The target is the flagellar protein FliS from Clostridia: MYNQTSNAYQVYRDNEVLMASRGKLLVMLYEGAMKFLRYAQLSIDDKNYEEANKYFQKTQDIISELMVTLNMDFEVSKGLYSLYDYMKYRLVQANIKKDKEMIDEVYKMLSELKETWEKAMTMI

The starting binder is a nanobody, numbered sequentially along its chain: DVQLQASGGGSVQAGGSLRLSCVASQNISSLIYMGWYRQVPGSQRERVALIFERYIMYAGSVEGRFTISRDNAKNSIYLQMNNLKPEDSAVYYCRAKKSSIYWGQGTQVTVSS

Predicted complex (target, then binder):
């Protein structure tokens, strides 16, 4: 696990210009998904389930984009794909049940991924 | 148990400005979100502006004209309302979330053409 993270970090550093743009894009996508999850929770509190469905869908779209952009030649991408797939599954269940705690679970996963990329981008 | 005290409503001509205040009985950094809703008689309360952690959400009809802010030291949020229009006339309510949802009393905003 750590060796795969270190390898991704090394590739990132060797391609600073391209990796800076990709890292920034990833952080923006994670932040956008996290924002839409908070909007979904707020919509559930307002009992506006049409609006909640919209924000769940926007979140699903971001996670799908994250999955499509993975380069499966890297071992770390297999782990990320599985994690994103689990997030999509949990968000379907959260939307069906209007379960804000399931939303919090996915939010925390996204926050941890975002922080990981932010830290990697600043260690160089 | 969170108590919310809203103030700052009044009458103003179209194009004018008002600033609403909402003071919470607890440290607002412990609240999940706080914001402003408004209600015209015969309609449901609609969200106007809200702070959820670092995310600020505005209704499309007020974006660019209204600014929500918070002052943790005063346990308060504010709604600066600029370029007011007659359709902004409503009772404005402060809302907060902790374990439950809490509402303040309304403050009337009236914008005359």
């Amino acid at each position: 696990m750590y060796n795969q993270t270190s390898n991704a970090y090394q590739v990132y550093r060797d391609n600073e210009v391209l990796m800076a743009s990709r890292g920034k894009l990833l952080v923006m996508l994670y932040e956008g998904a996290m924002k839409f999850l908070r909007y979904a929770q707020l919509s559930i509190d307002d009992k506006n389930y049409e609006e909640a469905n919209k924000y769940f869908q926007k979140t699903q779209d971001i996670i799908s984009e994250l999955m499509v952009t993975l380069n499966m030649d890297f071992e770390v991408s297999k782990g990320l794909y599985s994690l994103y797939d689990y997030m999509k599954y949990r968000l379907v269940q959260a939307n069906i049940k209007k379960d804000k705690e399931m939303i919090d679970e996915v939010y925390k996963m996204l926050s941890e991924l975002k922080e990981t990329w932010e830290k990697a981008m600043t260690m160089i | 148990d969170v108590q919310l005290q809203a103030s700052g409503g009044g009458s103003v001509q179209a194009g004018g400005s008002l600033r609403l205040s909402c003071v919470a009985s607890q440290n607002i950094s412990s609240l999940i979100y706080m914001g402003w809703y408004r209600q015209v008689p015969g309609s449901q309360r609609e969200r106007v502006a809200l702070i959820f952690e670092r995310y600020i959400m505005y209704a499309g009809s007020v974006e660019g004209r209204f600014t929500i802010s918070r002052d943790n030291a005063k346990n308060s949020i504010y709604l600066q309302m600029n370029n007011l229009k007659p359709e902004d006339s409503a009772v404005y309510y402060c809302r907060a979330k902790k374990s439950s949802i809490y509402w303040g009393q309304g403050t009337q905003v009236t914008v005359s053409s």

All structures and outcomes here are computed predictions, and none has been measured experimentally.

## Round 1

What does R95S do in the binder's CDR3?

Result: It is predicted to destabilize the complex severely. R95 forms a salt bridge with target D46, which a short, neutral serine cannot replace. The variant has no reliably modelled binding position, so the cause is uncertain.

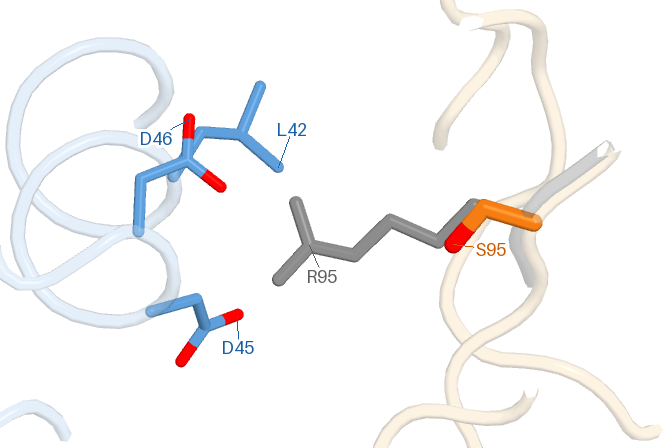
R95S near target L42, D45 and D46, with the old side chain gray, the new one orange and target residues blue. These views use one predicted model apiece and draw its polar contacts as dashes; the text follows the consensus of the predictions, so the two can differ.

## Round 2

How do R54L in CDR2 and K97T in CDR3 fare together?

Result: Predicted binding is greatly reduced. Both changes remove positive charges that pair with target acids, R54 with E31 and K97 with D45. The variant's placement is uncertain, and neither change can be blamed alone.

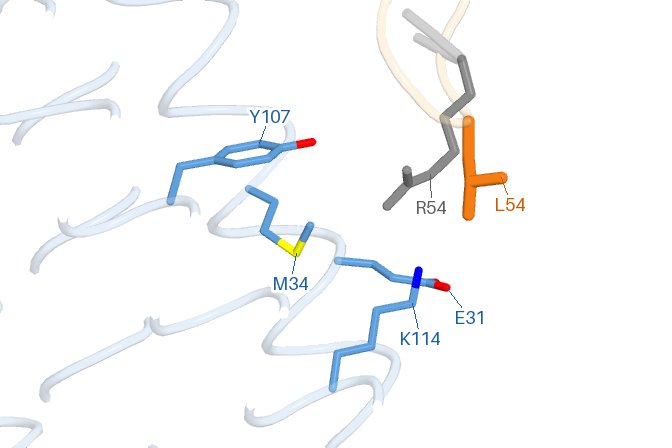
R54L near target E31, M34, Y107 and K114.

## Round 3

What follows from L50G and Y55H, both in CDR2?

Result: The pair is inferior by the score. Glycine gives up leucine's contact with target L42. Binder Y55 hydrogen-bonds to target E31 and lies against E31, M34, K35 and R38; histidine keeps M34 and K35 and hydrogen-bonds to Y107 instead. Binder Y33 also loses its hydrogen bond to target D45. Lost nonpolar surface at either changed position may contribute.

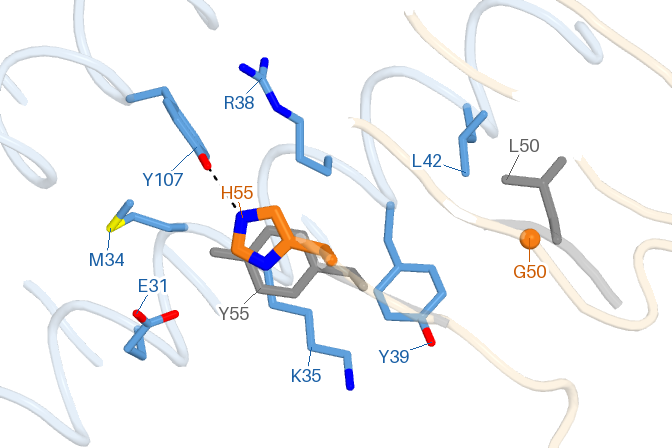
Y55H and L50G near target E31, M34, K35, R38, Y39, L42 and Y107.

## Round 4

What happens with L50A and F52W in CDR2?

Result: The pair is predicted to stabilize the complex. Alanine still touches target L42, while tryptophan keeps phenylalanine's contacts with R38 and L42 and adds Q41. The gain comes although binder K97 loses its salt bridge to target D45. A smaller residue at 50 may make room for the broader ring, though their contributions cannot be separated. Both changes are carried forward.

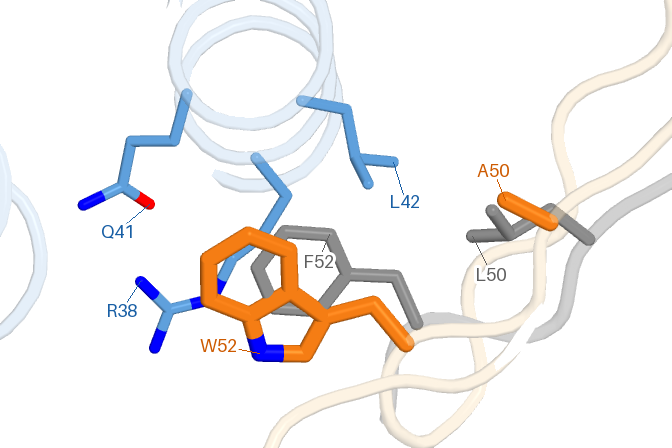
F52W and L50A near target R38, Q41 and L42.

## Round 5

What is the effect of K97Y in CDR3?

Result: The predicted effect is strongly negative. In the best design so far, K97 merely sits near the like charge of target K100, so its contacts do not explain the loss. The tyrosine variant cannot be placed with confidence.

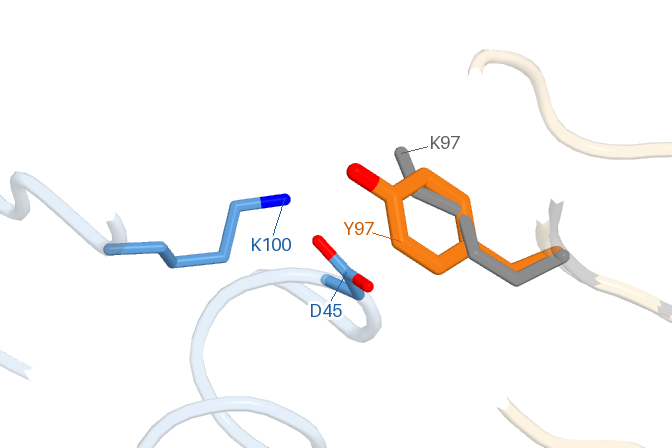
K97Y, laid onto the earlier design's pose, near target D45 and K100.

## Round 6

How does R95P in CDR3 compare with the best design so far?

Result: It is far inferior by the score, and no dependable binding arrangement emerges. Proline cannot form arginine's salt bridge with target D46. It also restricts the backbone, which may disturb the base of the loop.

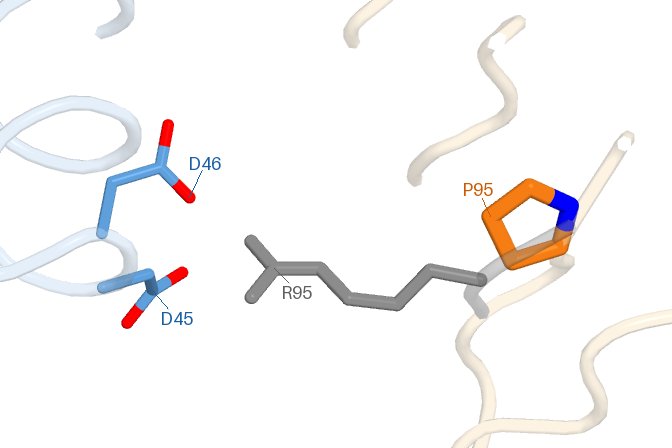
R95P near target D45 and D46.

## Round 7

What do W52Y and R54I do in CDR2?

Result: Together they are predicted to impair binding. Tyrosine still meets target R38 and L42 and now hydrogen-bonds to Q41. Isoleucine loses arginine's salt bridge to target E31, and binder Y55 lets go of E31 too. The smaller ring, the loss at E31 or both could be responsible.

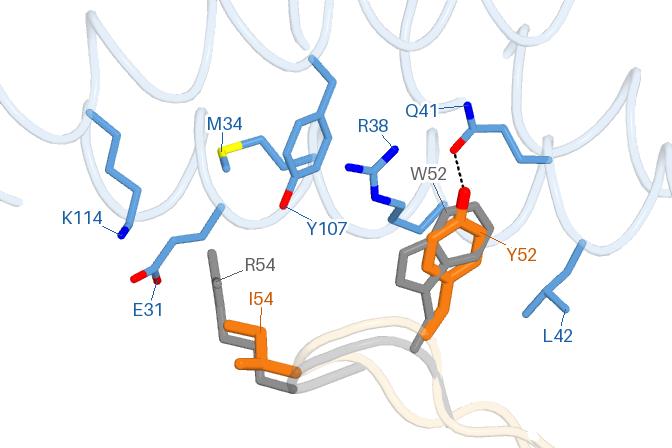
W52Y and R54I near target E31, M34, R38, Q41, L42, Y107 and K114.

## Round 8

What about R54Q in CDR2?

Result: Predicted binding is essentially unchanged, and R54 stays. Glutamine makes no lasting contact, and both the salt bridge and binder Y55's hydrogen bond to target E31 disappear. Those contacts seem dispensable, perhaps because removing the charge also relieves repulsion from target K114.

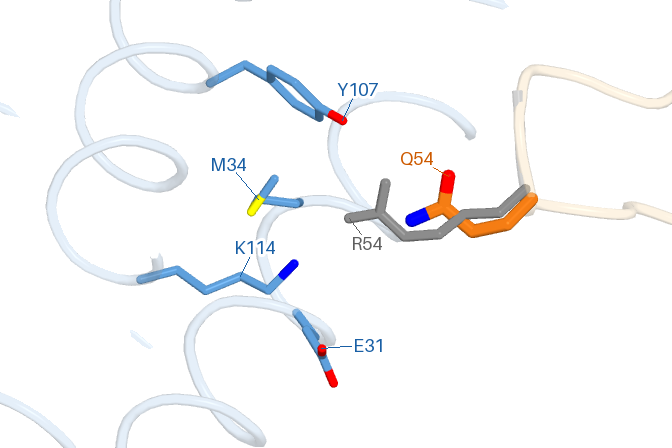
R54Q near target E31, M34, Y107 and K114.

## Round 9

How does M57W in CDR2 fare?

Result: It is predicted to improve binding. Methionine touches target Y39, L42, E51 and Y55. Tryptophan rests against Y39 and hydrogen-bonds to the target's Y55, while binder framework residue R47 regains contact with target L42. A rigid ring with a hydrogen-bond donor plausibly suits these two tyrosines. M57W joins the best design so far.

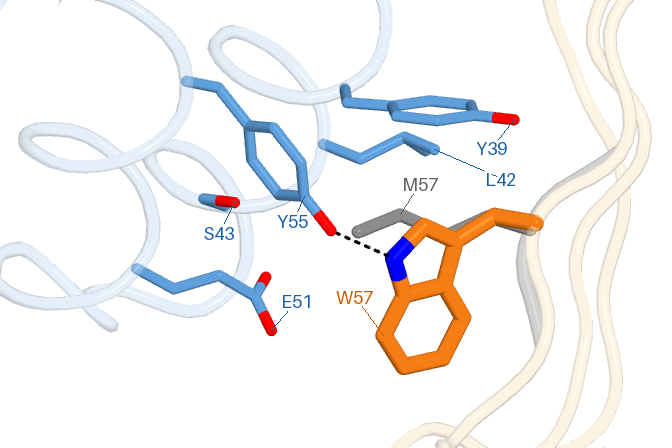
M57W near target Y39, L42, S43, E51 and Y55.

## Round 10

What comes of combining Y33V in CDR1 with I56L in CDR2?

Result: The predicted effect is sharply negative, leaving the binder's position unresolved. Y33 lies against target L42 and D45 and hydrogen-bonds to D45, and valine has neither its reach nor its hydroxyl. I56 bonds to target Y39 through its backbone, which leucine could also do. This suggests Y33V as the cause without isolating it.

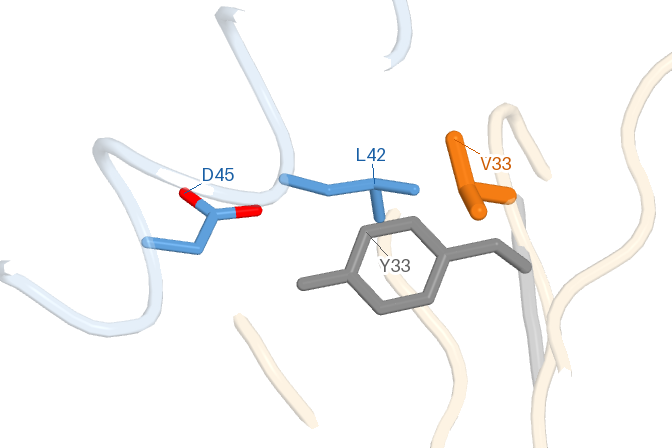
Y33V near target L42 and D45.

## Round 11

What does W57K do in CDR2?

Result: Predicted binding is much reduced. Lysine still touches target Y39 and hydrogen-bonds to target Y55, although binder R47 loses contact with target L42. Such similar contacts hardly explain so large a drop; a flexible, charged chain may be a poor substitute for the broad ring.

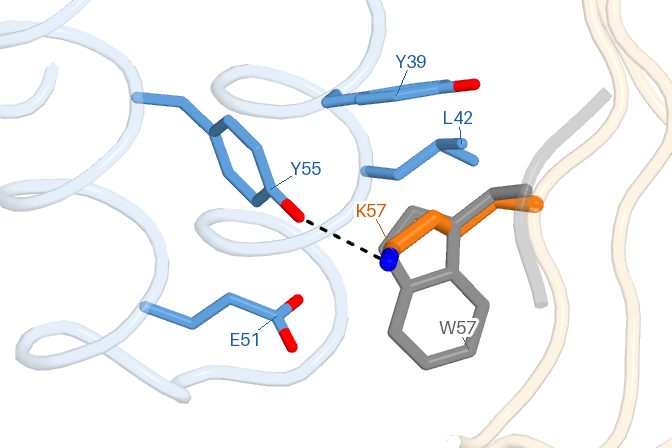
W57K near target Y39, L42, E51 and Y55.

## Round 12

How does the design respond to R95L in CDR3?

Result: The predicted effect is about neutral, and R95 is kept. Leucine gives up the salt bridge to target D46 and finds no other partner. Losing that bridge is therefore unlikely to explain the serine and proline outcomes alone. Those residues may support the local fold less well, though they were tried in earlier designs.

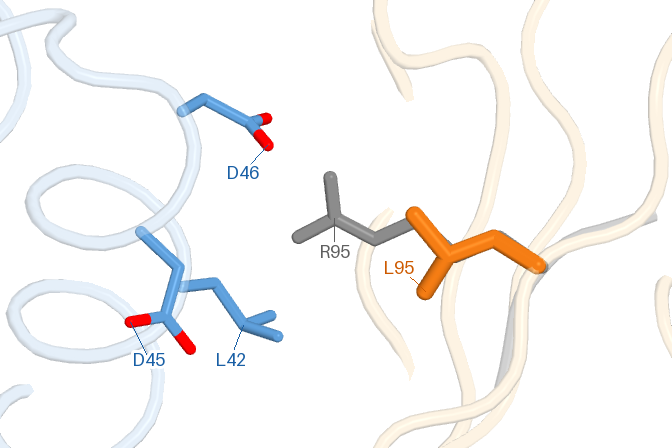
R95L near target L42, D45 and D46.

## Round 13

What is the effect of Y55S in the binder's CDR2?

Result: It is predicted to destabilize the complex greatly. Tyrosine spans target M34, K35, R38 and Y107 and hydrogen-bonds to E31, whereas serine only grazes K35. Binder R54 also loses its bridge to E31. Since round 8 gave up the E31 bonds without penalty, the missing ring is the likelier cause.

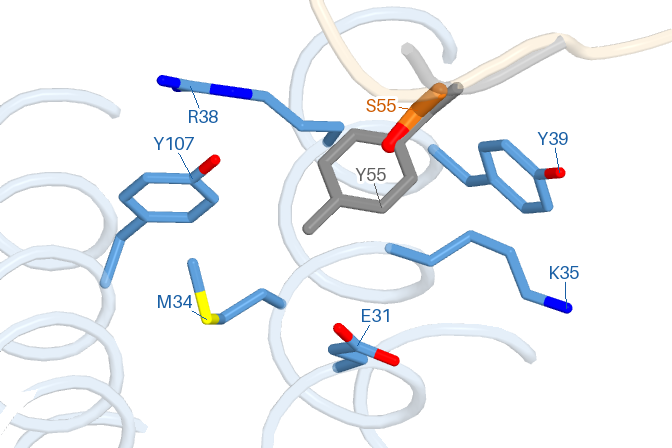
Binder Y55S near target E31, M34, K35, R38, Y39 and Y107.

## Round 14

What does I56L in CDR2 do alone?

Result: It is about level by the score and is not adopted. Leucine preserves the backbone hydrogen bond to target Y39, which needs no particular side-chain group. This strengthens the inference that Y33V drove the loss in round 10.

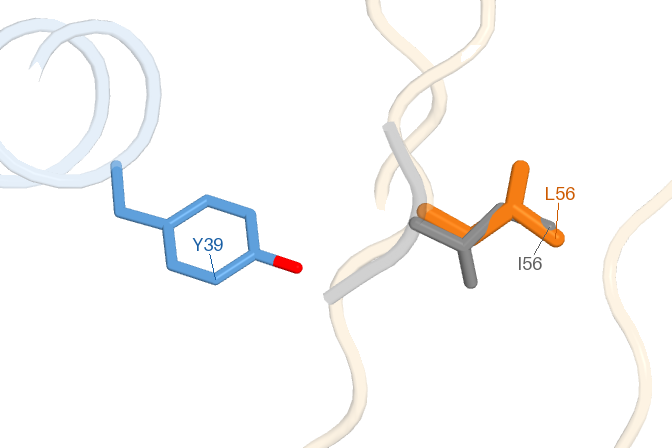
I56L near target Y39.

## Round 15

How do R54K in CDR2 and R95A in CDR3 fare together?

Result: Predicted binding barely moves, and neither change is kept. Like arginine, lysine pairs with target E31 and sits near K114. Alanine loses the bridge to target D46, while binder K97 regains one to D45, possibly compensating. Even a small side chain can evidently serve at 95 in this combination.

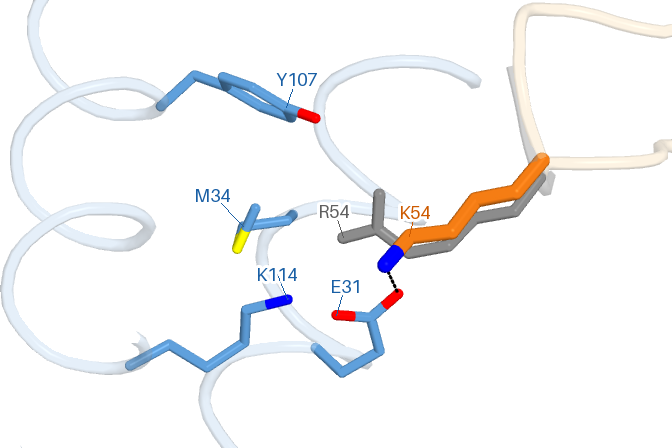
R54K near target E31, M34, Y107 and K114.

## Round 16

What happens with W52T in CDR2?

Result: The change is predicted to impair binding severely. Tryptophan covers target R38, Q41 and L42, but threonine reaches only R38. Binder K97 regains its salt bridge to target D45, which apparently cannot make up for the lost surface.

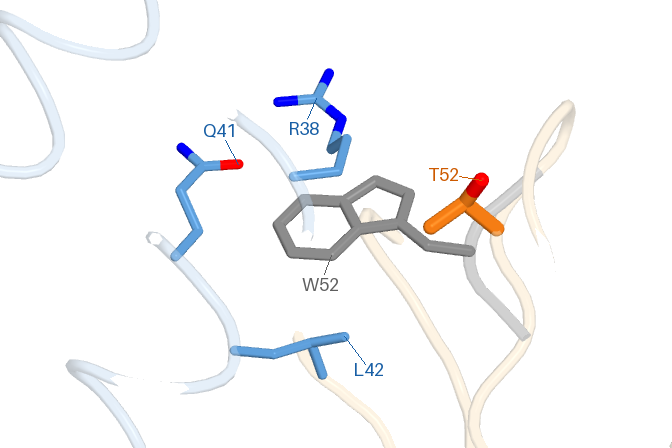
W52T near target R38, Q41 and L42.

## The final design

The best design overall carries L50A, F52W and M57W, and is far superior to the start by the score: DVQLQASGGGSVQAGGSLRLSCVASQNISSLIYMGWYRQVPGSQRERVAAIWERYIWYAGSVEGRFTISRDNAKNSIYLQMNNLKPEDSAVYYCRAKKSSIYWGQGTQVTVSS

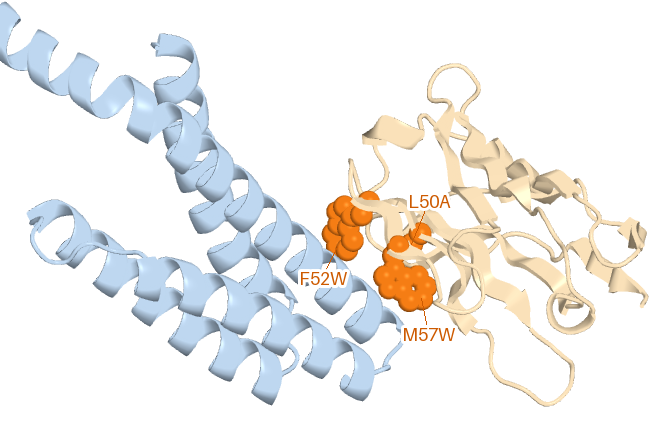
The whole final complex, with the target pale blue, the binder pale orange and side chains that differ from the start as orange spheres.

The predictions favor large aromatic side chains from CDR2 lying across the target's helices. These are W52 over target R38, Q41 and L42, with a small A50 nearby; binder Y55 over target M34, K35, R38 and Y107; and W57 against target Y39 and Y55. They also favor keeping Y33 against target L42 and D45, and K97 for reasons its contacts leave unclear. Framework residues Y37 and R47 both bond to target D46 but were never varied.

The salt bridges from binder 54 and 95 appear less important. Position 54 accepts glutamine or, alongside R95A, lysine, while 95 accepts leucine and, in that pairing, alanine. Position 56 works through its backbone and takes isoleucine or leucine.

The predictions disfavor small residues at 52 or 55, lysine at 57, serine or proline at 95, tyrosine at 97 and probably valine at 33. Glycine at 50 and leucine or isoleucine at 54 are also suspect, though each was tried only with another change.